# Nanobody substitutions against a Camelimonas head-tail adaptor

Target, the head-tail adaptor from Camelimonas (possibly one domain of it): MNATGVNGGGSRRRRIIIEQAVDTPDGAGGFSRVWSPQAAVWASFRLIRAAPRDMADRPALAVVWSVRLRWRDDLDGTRRLRDGARIFTILGGGDPDGRKAWLDVRVEEETA

Starting nanobody, numbered sequentially along the chain: EVQLVESGGGVVQPGGSLRLSCAASGSTFSNNTMAWYRQAPGKQRELVALIDSDGVTYSADSVKGRFTISRVNAKDTVYLQMNSLRPEDTALYYCYMLEPGRRRAVAYWGQGTLVTVSS

All structures and binding outcomes here came from a structure prediction model, and none was measured experimentally.

## The binder face over target residues 36–40

Round 1 made D52M in the binder's CDR2, which was predicted to bind much worse than the parent, the starting design. D52 had rested against target A39, and with methionine the model could no longer place the binder reliably. A short polar side chain may fit here better than a long hydrophobic one.

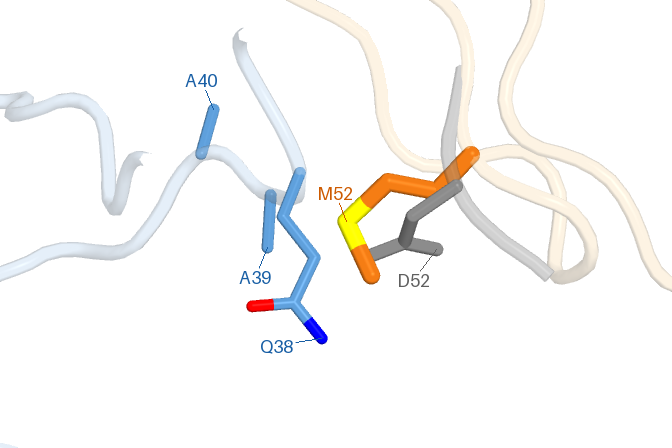
D52M beside target Q38, A39 and A40, with the old side chain in gray, the new one in orange and target residues in blue. These views use one predicted model apiece and draw its polar contacts as dashes; some don't hold up in repeat predictions, and the text doesn't count them.

In round 2, the CDR2 substitution Y58F left predicted binding about the same, and the parent was kept. Tyrosine had lain against target R15, I17 and A40, whereas phenylalanine retained only I17. Elsewhere, binder L98 reached target S36, and binder R102 formed a salt bridge and a hydrogen bond with target D73. The hydroxyl appeared dispensable, though these gains may have offset its loss.

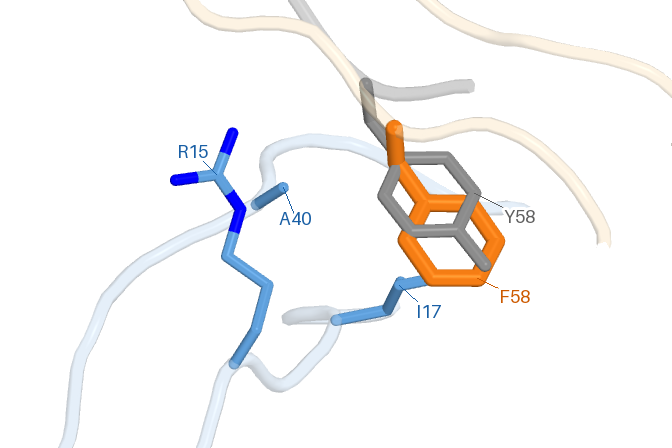
Y58F with target R15, I17 and A40.

Round 3 combined T33E/Y96F, in CDR1 and CDR3, and was computed to be strongly unfavorable. Binder T33 had lain against target Q38 and hydrogen-bonded to its backbone, while binder Y96 had hydrogen-bonded to target S36. The variant had no dependable binding mode. The added charge, the missing hydroxyl or both could have been responsible.

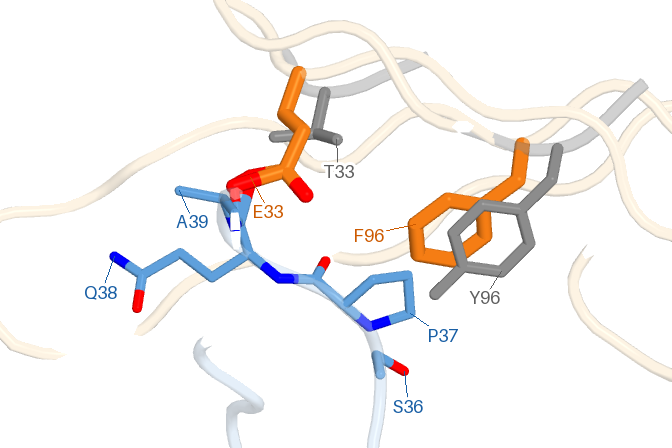
T33E/Y96F with target S36, P37, Q38 and A39.

The CDR3 pair L98W/R102G, in round 4, was also predicted to bind far worse. L98 had sat against target Q38, and R102 had only grazed target D76, T78 and R79. No convincing complex emerged. Tryptophan may have crowded the interface, or glycine may have loosened the loop, but the two were not tested separately.

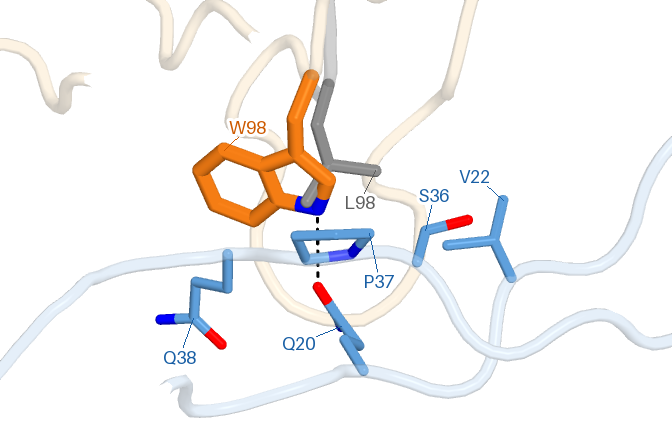
L98W with target Q20, V22, S36, P37 and Q38.

Round 5 tried T33D alone, and the computed effect was again highly unfavorable. Threonine's hydrogen bond and packing at target Q38 gave way to an uncertain placement of the whole binder. A carboxylate cannot normally donate a hydrogen bond and is costly to bury, which could explain both this result and that of round 3.

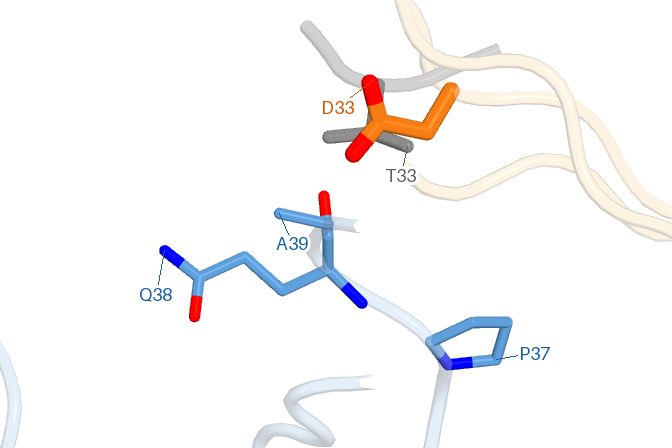
T33D with target P37, Q38 and A39.

## CDR3 along target Q20 and A21

G101Q, in round 6, was predicted to bind worse. Binder G101 had made a backbone hydrogen bond to target Q20. Glutamine kept that bond and added one to target R79, so the contacts did not explain the decline.

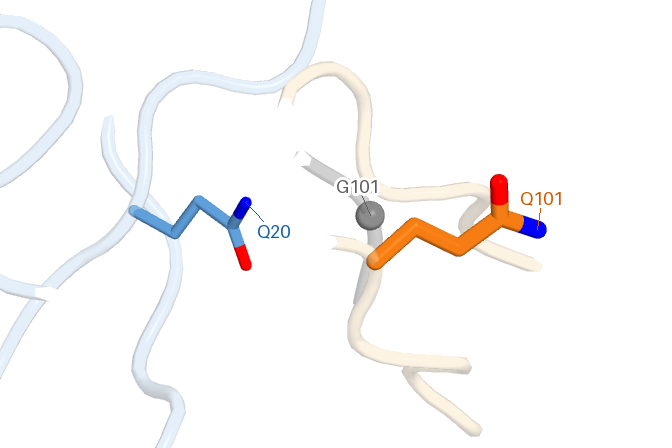
G101Q beside target Q20.

Round 7 put G101D at the same position, with essentially no change in predicted binding. The backbone bond to target Q20 persisted, and binder R102 again paired with target D73. Glycine was therefore not essential, and the shorter aspartate may have suited the loop better than glutamine did. The starting design remained the parent.

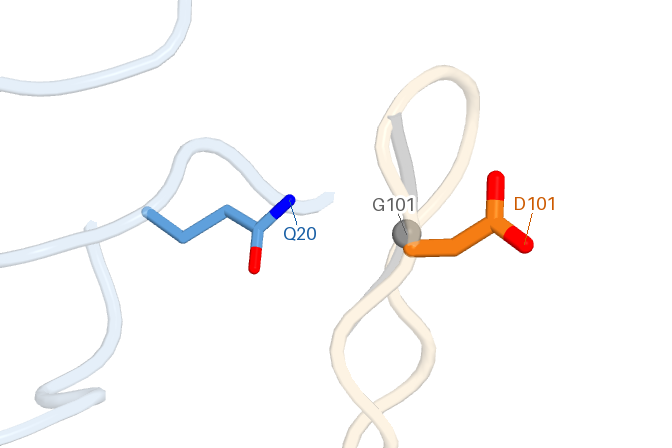
G101D beside target Q20.

In round 8, A105G was predicted to bind better, and it became the new parent. Binder A105 had simply leaned on target Q20. Glycine instead used its backbone to hydrogen-bond to Q20 and to the main chain of target A21. Nearby, binder R104 settled against A21 and formed a salt bridge with target D23, and binder R102 gained a backbone bond to target R79. Framework residue Y37 of the binder lost its contact with target P37. Removing the methyl group probably let CDR3 lie close enough to the target strand for their backbones to pair.

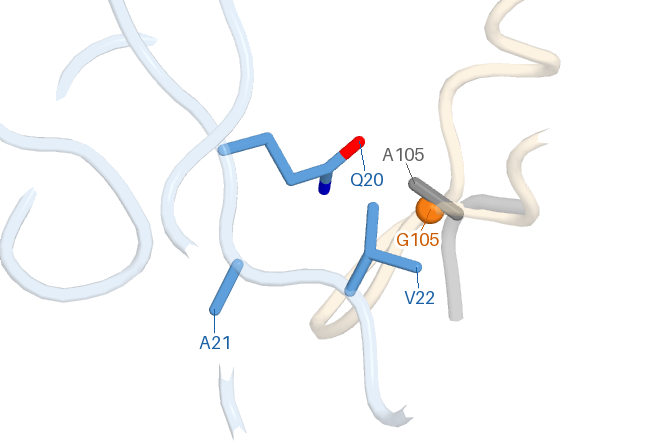
A105G with target Q20, A21 and V22.

Round 9 tested R103T on this new parent and was computed to be neutral, so it was not adopted. Threonine touched target T78 just as arginine had, suggesting that this contact needed neither a long side chain nor a positive charge.

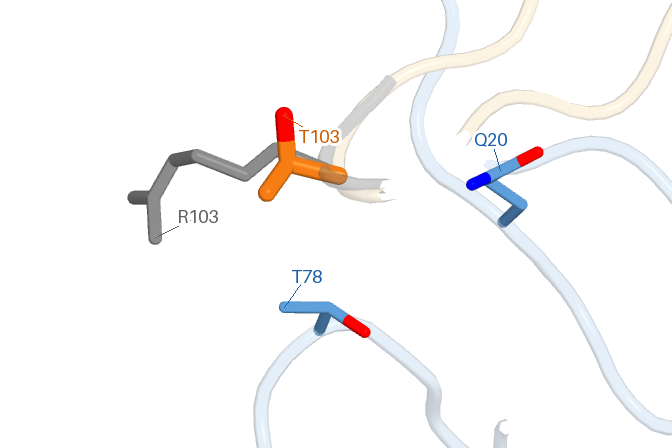
R103T with target Q20 and T78.

Predicted binding also held level with R103I in round 10, and the parent stayed. Isoleucine preserved the T78 contact and added a backbone hydrogen bond to target Q20, without evident benefit. Charged, polar and hydrophobic side chains had now all been accommodated at binder position 103.

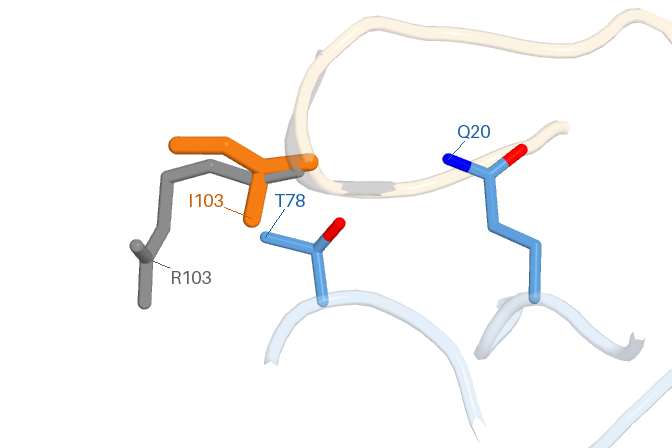
R103I with target Q20 and T78.

## CDR2 at target P37 and A39, and the flanks of CDR3

Round 11 introduced L50K in CDR2, which was computed to be very unfavorable. Binder L50 had covered target P37 and A39, two small nonpolar residues well suited to leucine. With lysine, the model found no trustworthy arrangement of the complex, plausibly because a longer, charged side chain fitted poorly over that patch.

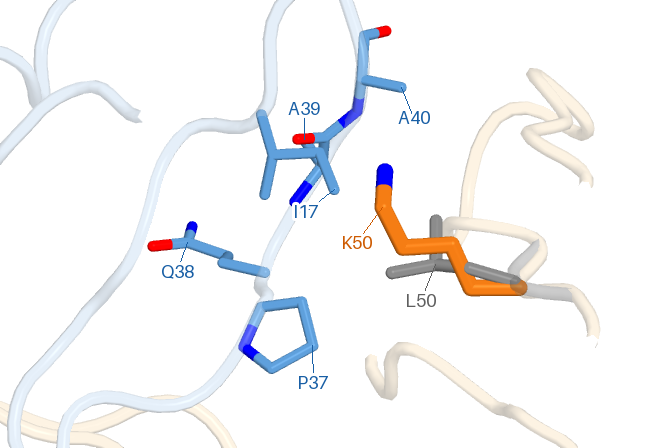
L50K laid onto the parent's pose, with target I17, P37, Q38, A39 and A40.

The CDR3 charge reversal E99R, in round 12, made no appreciable difference to predicted binding and was not retained. Binder E99 had only brushed target Q20, and arginine found no lasting partner. This side chain seemed to lie largely outside the interface.

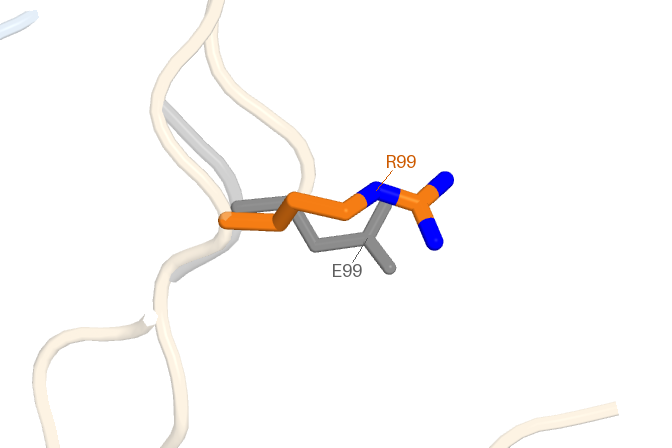
E99R, with no target residue close enough to be drawn.

With R102K in round 13, the binder was predicted to bind about as well as the parent, which was kept. Both residues hydrogen-bonded to target R79 through the binder's backbone, so exchanging one basic side chain for another left the interaction intact.

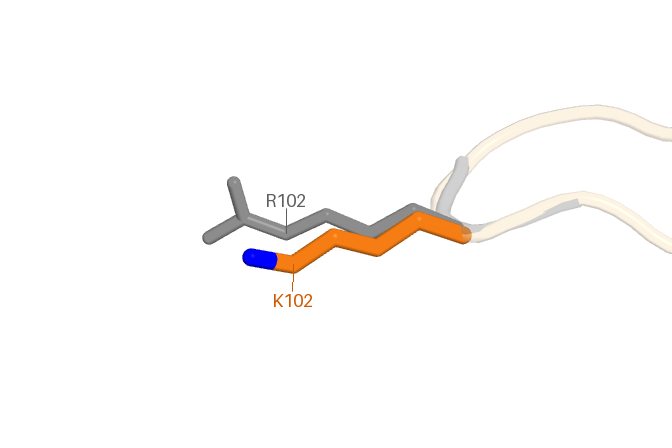
R102K, with no target residue near enough to be shown.

Round 14 paired L50R/Y58W in CDR2 and was predicted to bind much worse. In the parent, L50 had contacted target P37 and A39, and Y58 had contacted target I17 and A40. The variant could not be docked with any certainty. Arginine may have shared lysine's problem at position 50, but the larger ring at 58 could also have contributed.

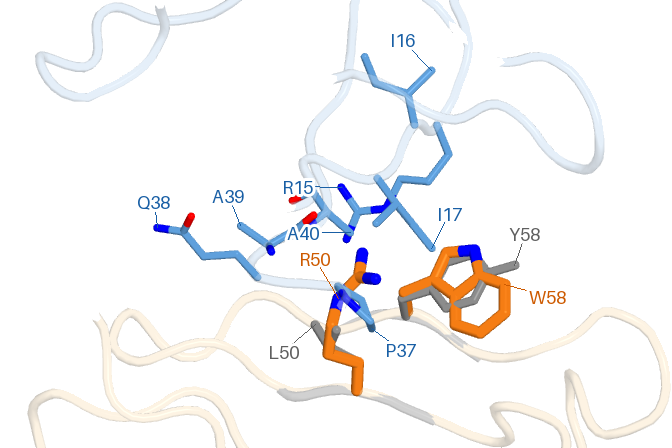
L50R/Y58W laid onto the parent's pose, with target R15, I16, I17, P37, Q38, A39 and A40.

G105Y, in round 15, was computed to be sharply unfavorable. Tyrosine lay against target Q20 and hydrogen-bonded to target R79, and binder Y37 regained target P37. However, glycine's backbone bonds to Q20 and A21 disappeared, along with those from binder G101 to Q20 and R79 and from binder R102 to R79. The ring probably held the loop away from the target. Across glycine, alanine and tyrosine, predicted binding fell as the side chain grew.

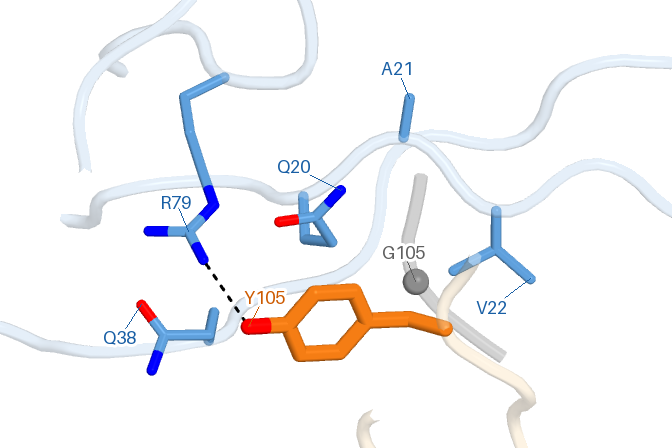
G105Y with target Q20, A21, V22, Q38 and R79.

Round 16 made V106I/A107V in CDR3, a pair that was predicted to bind better and was carried forward. Binder position 106 remained at the fringe of target V22, and position 107 stayed in contact with it. Binder Y96 exchanged its hydrogen bond to target S36 for one to the backbone of target P37, and now lay against both residues. Valine may have covered V22 more fully than alanine, and both new residues are beta-branched, which suits an extended chain. Neither substitution was tested alone, so the gain belonged to the pair.

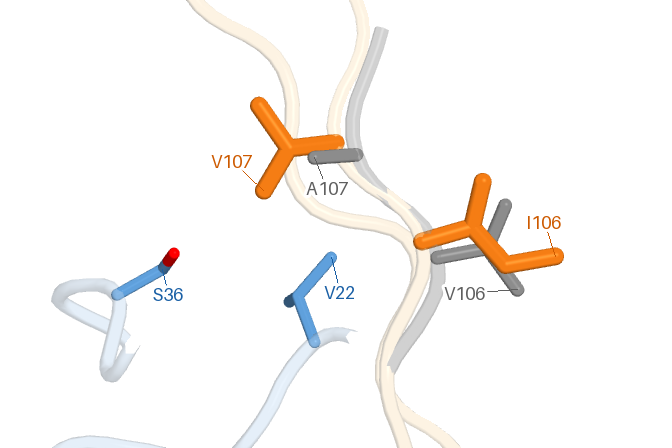
V106I/A107V with target V22 and S36.

In round 17, L50Y was predicted to bind far worse than this parent and was dropped. Leucine's fit over target P37 and A39 was replaced by an unresolved binding mode. Since uncharged tyrosine fared as poorly as lysine, charge alone could not account for this position's sensitivity, and size or shape probably mattered too.

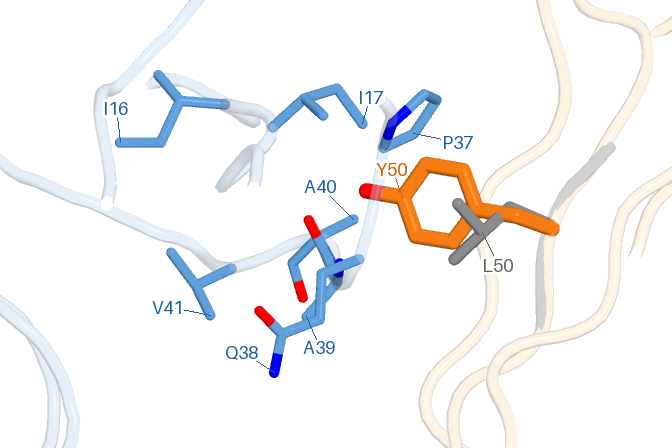
L50Y laid onto the parent's pose, with target I16, I17, P37, Q38, A39, A40 and V41.

## The resulting complex

The best design carried A105G/V106I/A107V, from rounds 8 and 16. It was predicted to bind much better than the starting nanobody, although the model was only moderately sure of its interface.

Its sequence: EVQLVESGGGVVQPGGSLRLSCAASGSTFSNNTMAWYRQAPGKQRELVALIDSDGVTYSADSVKGRFTISRVNAKDTVYLQMNSLRPEDTALYYCYMLEPGRRRGIVYWGQGTLVTVSS

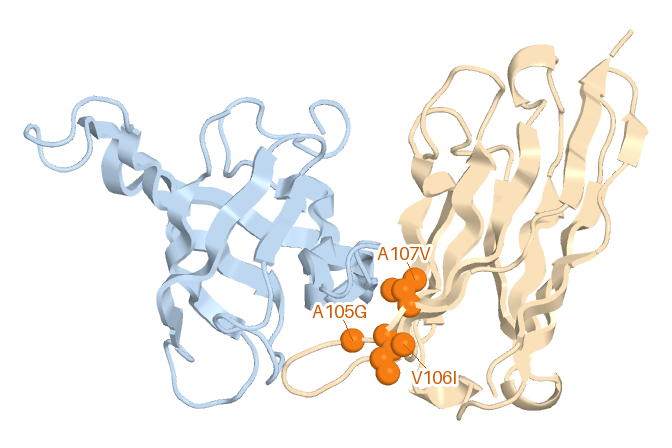
The whole final complex, with the target in pale blue, the binder in pale orange and the side chains that differ from the start as orange spheres.

## What this target wants from a binder

Over target P37, Q38 and A39, the predictions favored keeping the compact side chains already present: binder T33 to hydrogen-bond to the Q38 backbone, L50 to cover P37 and A39, and D52 beside A39. They argued against acids at 33, basic or aromatic residues at 50, and methionine at 52. Binder Y96 and L98 completed this face against target S36 to Q38, though each was changed only as part of a pair. At its edge, binder T57 made a backbone bond to target R15, and Y58 covered R15, I17 and A40, with phenylalanine an acceptable alternative.

Along target Q20 to D23, the predictions favored a close approach of the CDR3 backbone. That meant glycine at binder 105 to pair with A21, R104 to reach D23 despite the like charge of nearby target R33, and the I106/V107 pair beside V22. Bulk at 105 and glutamine at 101 were disfavored. Binder positions 101 and 102 held target Q20 and R79 through their backbones, and the side chains at 99, 102 and 103 tolerated the single substitutions tried without any predicted gain.